The target was a DUF4189 domain-containing protein from Pseudomonadota: METRWGAIATDKESGKVGIFGDMTTRRKAETGAIAQCQRKGGADCKLQLTYYNQCGVLAWGSGKMSTASAPTLEEASELALNECERVGKDCEIFFSDCSYAKKVR

The starting binder was an antibody Fv: VH: EVQLVESGGGLVKPGGSLKLSCAASGFLFHLFNMSWVRQTPEKRLEWVAMIKYKGDKTYYPDSVKGRFTISRDNAKNTLYLQMSSLRSEDTAMYYCARRNRIYGFEYWGQGTLVTVSA VL: DIQMTQSPASQSASLGESVTITCLASQTIGKFLAWYQQKPGKSPQLLIYAADNLADGVPSRFSGSGSGTKFSFKISSLQAEDFVSYYCQQSYTNHDTFGGGTKLEIK

Backbone model:
Amino acid sequence: METRWGAIATDKESGKVGIFGDMTTRRKAETGAIAQCQRKGGADCKLQLTYYNQCGVLAWGSGKMSTASAPTLEEASELALNECERVGKDCEIFFSDCSYAKKVR
Amino acid sequence: EVQLVESGGGLVKPGGSLKLSCAASGFLFHLFNMSWVRQTPEKRLEWVAMIKYKGDKTYYPDSVKGRFTISRDNAKNTLYLQMSSLRSEDTAMYYCARRNRIYGFEYWGQGTLVTVSA
Amino acid sequence: DIQMTQSPASQSASLGESVTITCLASQTIGKFLAWYQQKPGKSPQLLIYAADNLADGVPSRFSGSGSGTKFSFKISSLQAEDFVSYYCQQSYTNHDTFGGGTKLEIK
């Protein structure tokens, strides 16, 4: 089983988001997420979450973004929504990704 | 793949009642807000109900408030619309749709036809 | 509720031309505006979300712009399959509202 990495980057001011998964290295996932955020027009893209062999989720509400990772999409989504509802309101899932280990035989 | 399949439409007389269902698959239904949107014979689109993913809040336009009730069964991945006191102007194709504030209505079913006629 | 005024109600055009459809909101809606295409006998399909973002799989000849109260939707280099109906919709509040629609007809 080979590890797979994912990452989420955001620009808080513009709300632009990059998410990049199924990468073989942490650096590729993180660099890809930041680059995607920048290509969408983010002026100050920063890494918010890095995860491996798991799912990552971004939830968004009234002016607040929250991220979480967990072994399942359901768990990661619930964690992200719960945090978003704690610090904001009217929260919804905006992005999700599952980057699970791959069998290489 | 996300699928939304409506059922329960039909012909009903004014003042009657009808309950629509929408079977959802291909996504974690209990984590998404859901809506009913109708299209009149004149092809006008009108949102008629929305329910939050936990089922704790519902929203209606004035045109149907008090007559229509949206509900969901998250264990069965099913969305419902209970319609009562139906009027001829409620004649429309009724769509189930997944609602998102940023994306709008990203996924729509094929619709179920409701005809209200004497 | 927020009223969406969509114009024109219908438009004739030829293959390869460009068309622009406008939606005006009765109050500011930021960028919470979507555009849909609807082919006869089918449900609407999302084309543009958040005023100017293409949905996945949507051809680049479609574009959107605007914020606040005035929004535009443009189709460049019209193809035969584009002569169908289009709608705008605001999601700024939990009371979604749609524009009246635009039917695009081949000349």

The site combined a helical stretch of the target, carrying L73, E74 and L81, with strands carrying W60, E92, I93 and F94, and a loop carrying D90. The antibody met this mix of greasy and acidic side chains mostly through its heavy-chain CDR loops. Residues are numbered sequentially along each chain. All structures here, and every gain, loss or lack of change, are computational estimates rather than measurements. Each variant was compared with its parent, the best design up to that point.

The first variant changed heavy-chain R to K at position 101, in CDR-H3, and light-chain Y to W at position 49, in the framework. R101 had hydrogen-bonded through its backbone to target E92, while Y49 had no consistent contact. The pair was predicted to boost binding and became the parent. K101 kept the backbone bond, and W49 grazed target F95. The larger ring may have helped, but such modest contact changes explain little.

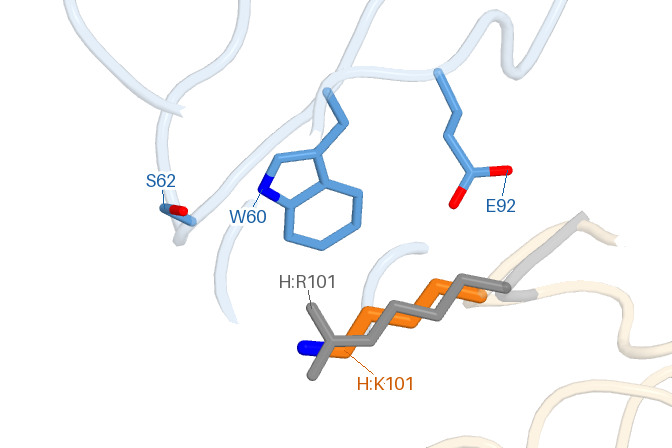
Heavy-chain R to K at position 101 is shown near target W60, S62 and E92, with the old side chain gray, the new one orange and target residues blue. The close-ups each come from a single predicted structure, whose polar contacts are dashed; the text counts only contacts that most of the models share.

Next came heavy-chain Y to D at position 103 and light-chain N to W at position 53, in CDR-L2. Y103 had rested against target F94 and hydrogen-bonded to its backbone, and N53 had hydrogen-bonded to target K16. This variant was expected to be a much weaker binder. D103 made no lasting contact, while W53 lay against target K16 and K40 without the bond. Losing both aromatic packing and hydrogen bonds was probably costly.

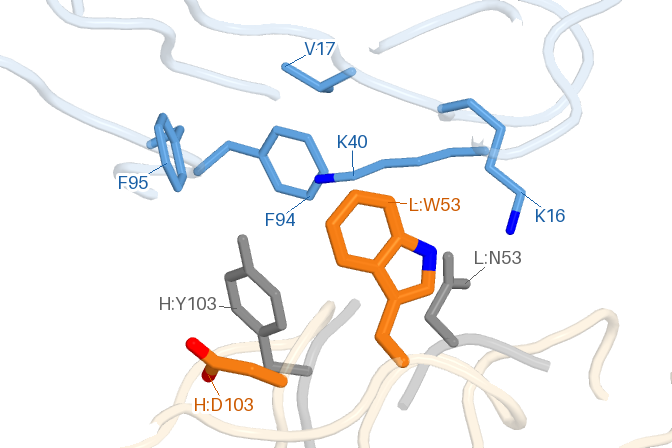
Heavy-chain Y to D at position 103 and light-chain N to W at position 53 appear with target K16, K40 and F94.

Heavy-chain L to F at position 31, in CDR-H1, was paired with the light-chain reversion W to Y at position 49. L31 had touched target L81 and I93, and W49 had grazed F95. Predicted binding hardly moved, so the parent stayed. F31 additionally reached target E74, S77 and E78, and Y49 met F94, but heavy-chain H30 stopped packing against E74. Gains and losses may have cancelled.

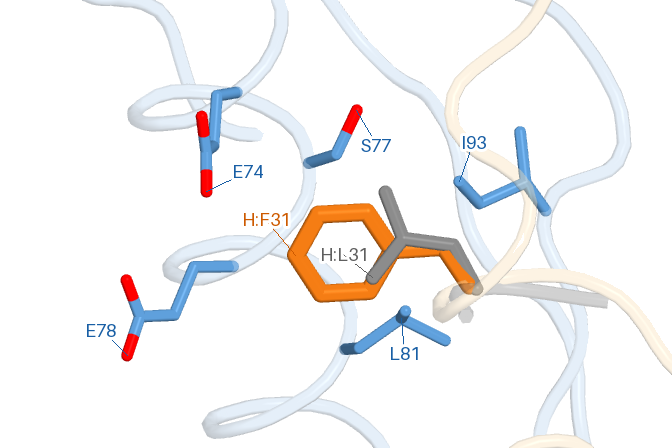
Heavy-chain L to F at position 31 is shown with target E74, S77, E78, L81 and I93.

Two heavy-chain neighbors then changed together: F to Y at position 32 and N to Q at position 33. F32 had contacted target I93, and N33 had touched and hydrogen-bonded to E92. The combination was predicted to diminish binding. Y32 kept its contact, whereas Q33 still touched E92 but bonded to the backbone of target C91 instead. The longer amide may have been poorly placed for E92.

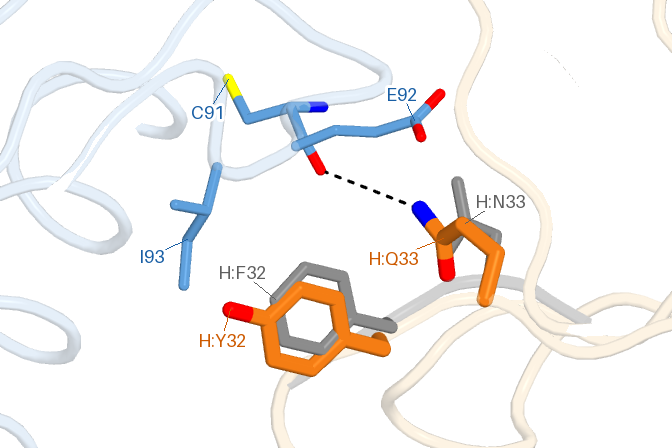
Heavy-chain F to Y at position 32 and N to Q at position 33 appear beside target C91, E92 and I93.

Another variant carried heavy-chain Y to T at position 53, in CDR-H2, and light-chain N to S at position 94, in CDR-L3. Y53 had leaned on target L81 and hydrogen-bonded to E85, while N94 had brushed D90. It was predicted to bind more weakly. Neither new residue held a contact, and heavy-chain L31 lost L81 while heavy-chain N33 lost its E92 bond. Threonine was perhaps too short to offer a replacement interaction.

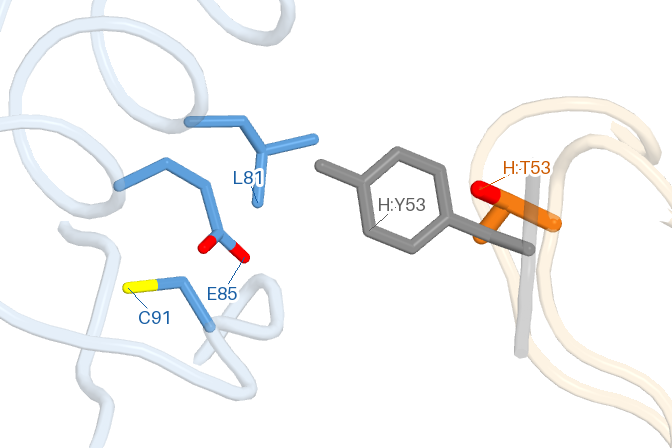
Heavy-chain Y to T at position 53 is shown near target L81, E85 and C91.

Heavy-chain N to I at position 33 came with light-chain D to N at position 52. N33 had hydrogen-bonded to target E92, and D52 had formed a salt bridge with target K16. Together they were predicted to be very harmful. I33 touched E92 but could not bond to it, and the uncharged N52 let go of K16. The loss of these polar pairings was the likely cause.

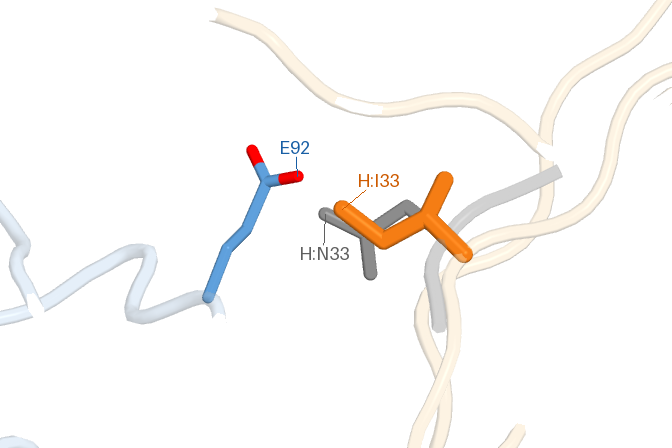
Heavy-chain N to I at position 33 appears beside target E92.

The next variant combined heavy-chain K to R at position 52 and Y to N at position 53 with light-chain D to Y at position 52. On the target, K52 had formed a salt bridge with D90, Y53 had engaged L81 and E85, and D52 had paired with K16. Much weaker binding was predicted. R52 switched to E85, heavy-chain N53 only skimmed L81, and Y52 offered K16 just a hydrogen bond. Heavy-chain L31 also traded L81 for S77. The new salt bridge apparently could not cover these losses.

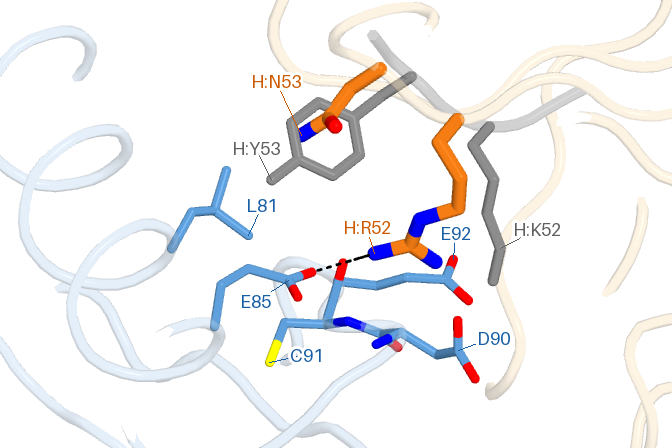
Heavy-chain K to R at position 52 and Y to N at position 53 are shown with target L81, E85 and D90.

Heavy-chain L to V at position 28 and H to N at position 30 were tried with light-chain W to Y at position 49. L28 had covered target L73 and E74, H30 had touched and hydrogen-bonded to E74, and W49 had grazed F95. The set was predicted to diminish binding sharply. V28 kept only E74, N30 lost contact, and Y49 still grazed F95. The smaller CDR-H1 side chains probably loosened the hold on the helix.

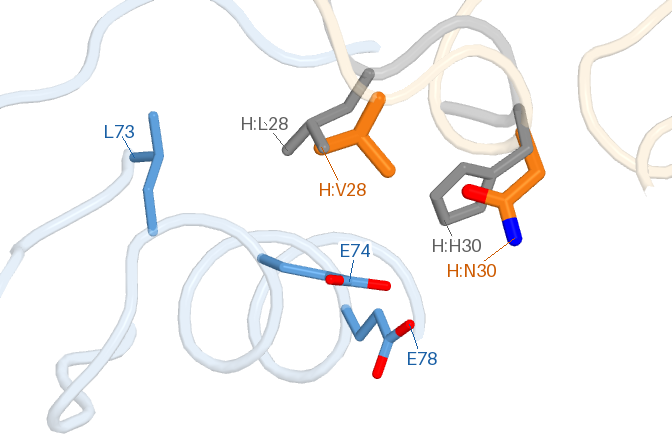
Heavy-chain L to V at position 28 and H to N at position 30 appear with target L73, E74 and E78.

Heavy-chain L to F at position 31 returned, now with heavy-chain Y to F at position 103 and light-chain N to P at position 94. L31 had touched target L81 and I93, Y103 had packed against and bonded to F94, and N94 had brushed D90. This variant was expected to be a stronger binder, and all three mutations were carried forward. F31 again added E74, S77 and E78, F103 gave up the hydrogen bond but met both F94 and F95, and P94 made no stable contact. Broader packing may have outweighed the loss of heavy-chain H30's packing against E74 and heavy-chain R99's salt bridge to E92, though no single mutation can take the credit.

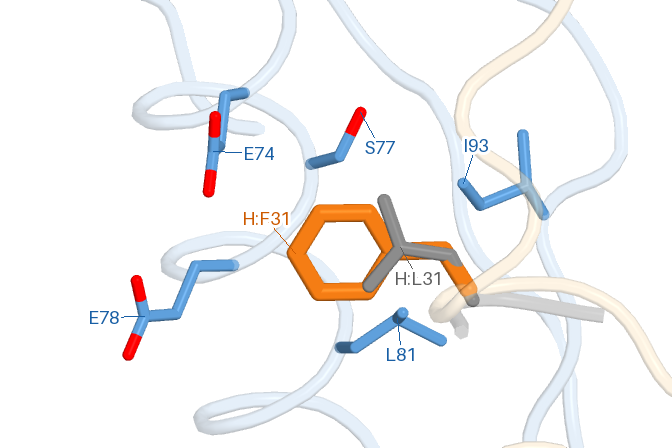
Heavy-chain L to F at position 31 is drawn among target E74, S77, E78, L81 and I93.

Three heavy-chain mutations followed: K to N at position 52, Y to I at position 53 and N to K at position 100. K52 had paired with target D90, Y53 had touched L81, and N100 had hydrogen-bonded to E92 and the I93 backbone. The result was predicted to bind far more weakly. N52 lost the salt bridge, I53 merely brushed target C91, and K100 kept the I93 bond but only rested against E92. Heavy-chain I102 also lost target W60. A new positive charge near an acid seemingly did not replace an established salt bridge.

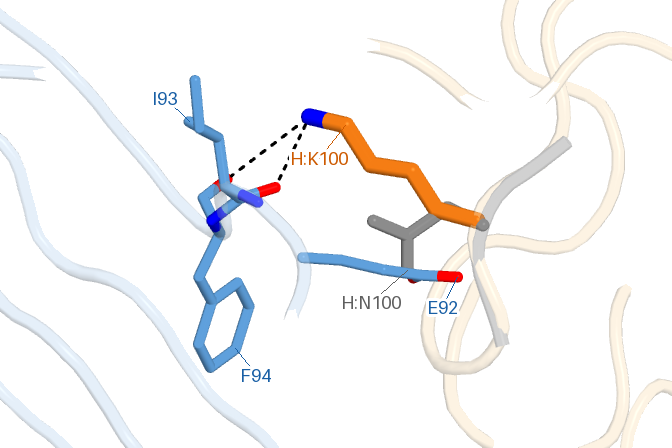
Heavy-chain N to K at position 100 is shown with target E92, I93 and F94.

In CDR-H1, heavy-chain H to K at position 30 was joined by F to N at position 31. H30 had hydrogen-bonded to target E74, and F31 had spanned the helix and I93. The pair was predicted to be harmful. K30 gained a salt bridge with E74, but N31 retained only L81 and I93. Leucine had made those same contacts, so asparagine's polarity may have been the problem.

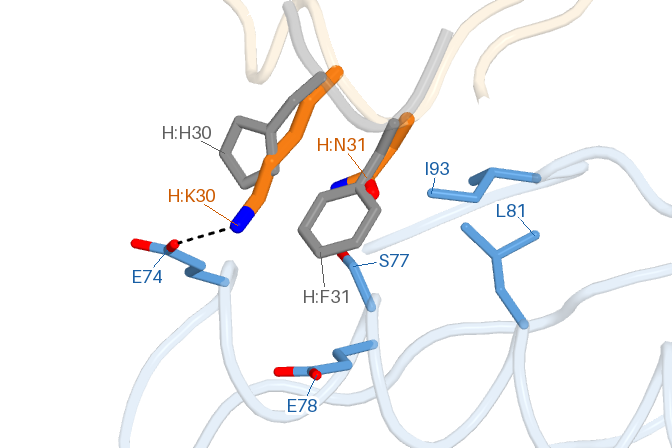
Heavy-chain H to K at position 30 and F to N at position 31 appear near target E74, L81 and I93.

Another heavy-chain set comprised H to N at position 30, N to L at position 33 and Y to V at position 53. H30 and N33 had hydrogen-bonded to target E74 and E92 respectively, and Y53 had touched L81. A weaker binder was expected. N30 and V53 fell out of contact, and L33 touched E92 without bonding. Heavy-chain R99 regained its salt bridge to E92, apparently too little to compensate.

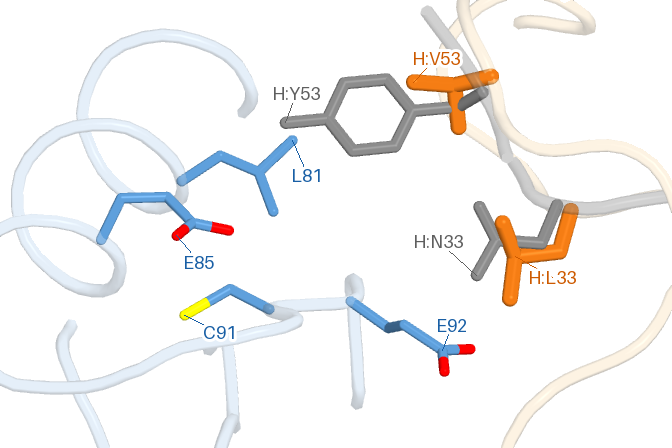
Heavy-chain N to L at position 33 and Y to V at position 53 are shown with target L81, E85 and E92.

Heavy-chain Y to K at position 53 was then combined with heavy-chain I to M at position 102. Y53 had touched target L81, and I102 had sat against W60 and F94. This variant was predicted to bind more tightly and became the parent. K53 hydrogen-bonded to the backbone of target C91, and M102 kept both aromatic partners. Heavy-chain K101 gained contact with W60, while heavy-chain N100 lost its E92 bond. Lysine's reach and charge may suit this acidic region, and flexible methionine may fit the rings better, but their effects were not separated.

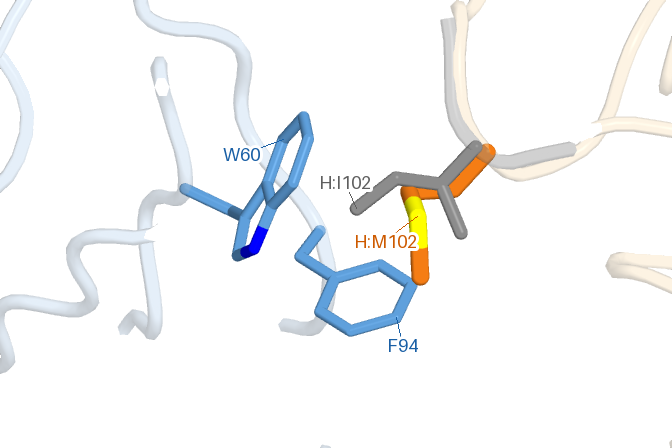
Heavy-chain I to M at position 102 appears with target W60 and F94.

Next were heavy-chain F to S at position 31 and F to V at position 103. F31 had spanned the target helix and I93, and F103 had met F94 and F95. The mutations were predicted to diminish binding greatly. S31 only skimmed S77, L81 and I93, and V103 lost F95. Heavy-chain K101 also left W60, and light-chain K31 came close to the similarly charged target K16. The small side chains probably left hydrophobic surface poorly covered.

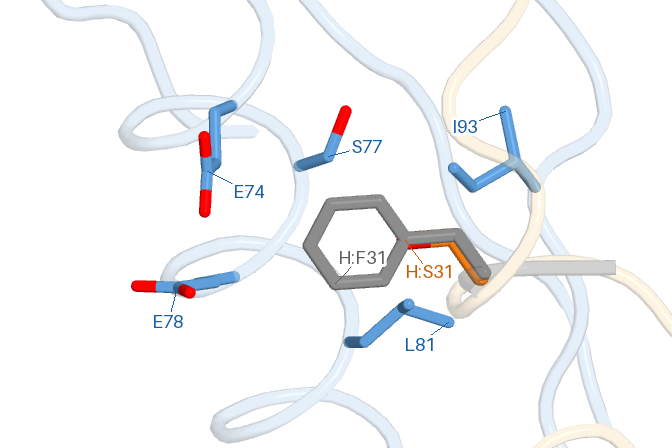
Heavy-chain F to S at position 31 is shown with target E74, S77, E78, L81 and I93.

The heavy-chain reversion F to L at position 31 was tried with F to Y at position 32. Both rings had touched target I93, and F31 had also covered the helix. The pair was predicted to be harmless but no improvement, and the parent was kept. L31 and Y32 each contacted I93, and heavy-chain H30 settled against E74 again, perhaps offsetting leucine's smaller footprint.

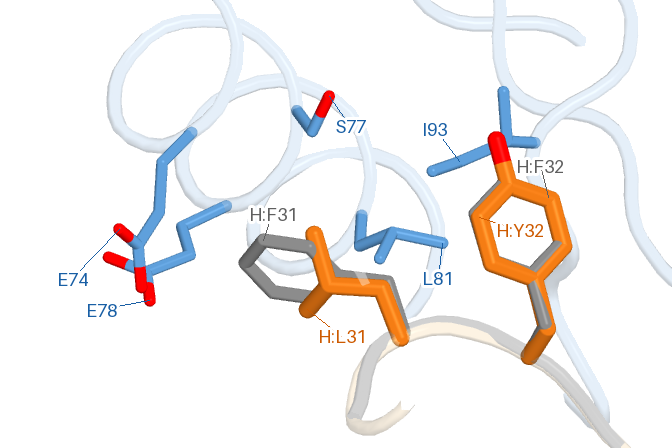
Heavy-chain F to L at position 31 and F to Y at position 32 appear near target E74, L81 and I93.

Heavy-chain F to I at position 31 and F to L at position 103 came with light-chain N to Q at position 53. F31 had covered the target helix and I93, F103 had met F94 and F95, and N53 had hydrogen-bonded to K16. This was expected to be a far weaker binder. I31 kept only L81, L103 kept only F94, and Q53 touched K16 without bonding. Shape, and not hydrophobicity alone, seemed to matter.

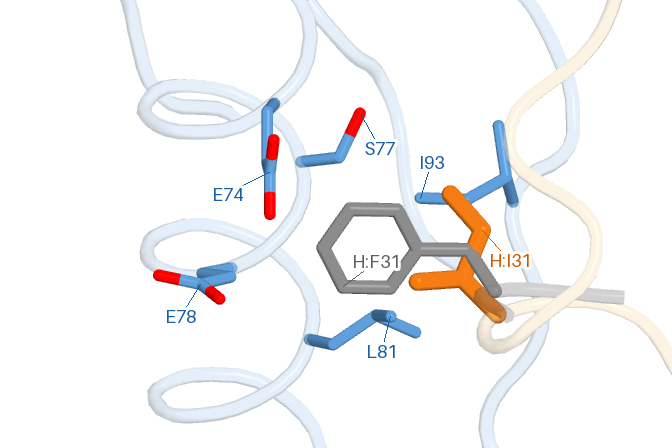
Heavy-chain F to I at position 31 is drawn with target E74, S77, E78, L81 and I93.

Heavy-chain L to F at position 28 was paired with light-chain N to R at position 53. L28 had contacted target L73 and E74, and N53 had hydrogen-bonded to K16. The pair was predicted to be strongly harmful. F28 kept the same partners, but R53 put a positive charge beside K16, and light-chain D52 lost its salt bridge there. Repulsion was a plausible cause, even though heavy-chain K53 gained a salt bridge with target E85.

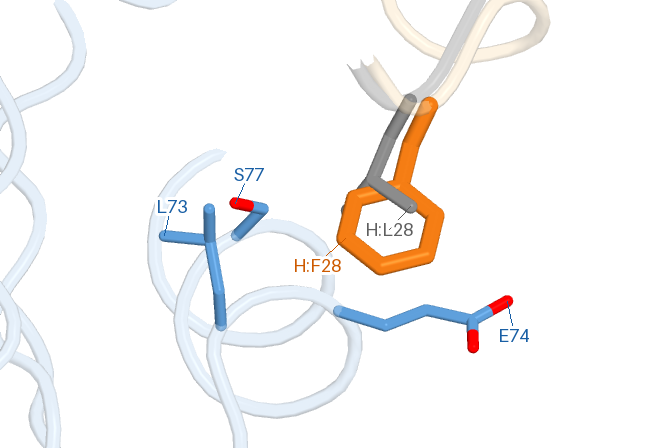
Heavy-chain L to F at position 28 is shown beside target L73, E74 and S77.

The best design overall was: VH: EVQLVESGGGLVKPGGSLKLSCAASGFLFHFFNMSWVRQTPEKRLEWVAMIKKKGDKTYYPDSVKGRFTISRDNAKNTLYLQMSSLRSEDTAMYYCARRNKMFGFEYWGQGTLVTVSA VL: DIQMTQSPASQSASLGESVTITCLASQTIGKFLAWYQQKPGKSPQLLIWAADNLADGVPSRFSGSGSGTKFSFKISSLQAEDFVSYYCQQSYTPHDTFGGGTKLEIK

It carried heavy-chain F31, K53, K101, M102 and F103, plus light-chain W49 and P94. It was predicted to bind far more tightly than the starting antibody, and its interface was modelled with confidence.

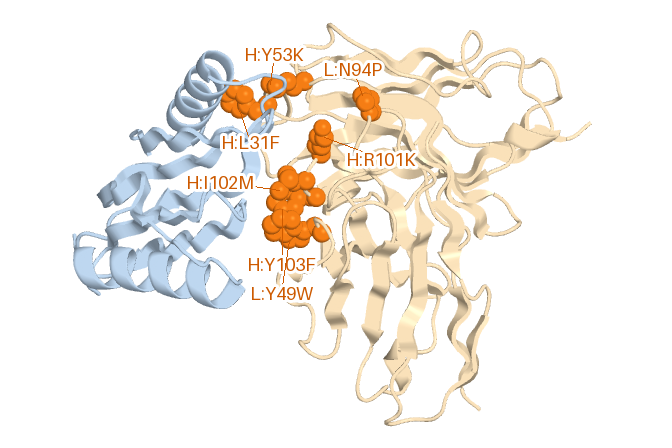
The whole final complex is shown with the target pale blue, the binder pale orange and side chains that differ from the start as orange spheres.

For this target, the predictions favored sizeable hydrophobic side chains on two patches. Heavy-chain L28, F31 and F32 covered the helix and I93, with L31 and Y32 together an acceptable alternative. Heavy-chain M102 and F103, light-chain F32 and W49, and the long heavy-chain K101 covered the aromatic cluster of W60, F94 and F95.

Around those patches, they favored well-matched polar partners: heavy-chain K52 for target D90, N33 for E92, and K53 and N100 for the backbone of C91 and I93, along with light-chain D52 and N53 for K16. They disfavored variants with small, polar or beta-branched residues at heavy-chain position 31, no ring at heavy-chain position 103, disrupted salt bridges to D90 or K16, or a positive charge beside K16. Because every variant carried several mutations, each of these single-position preferences remains an inference.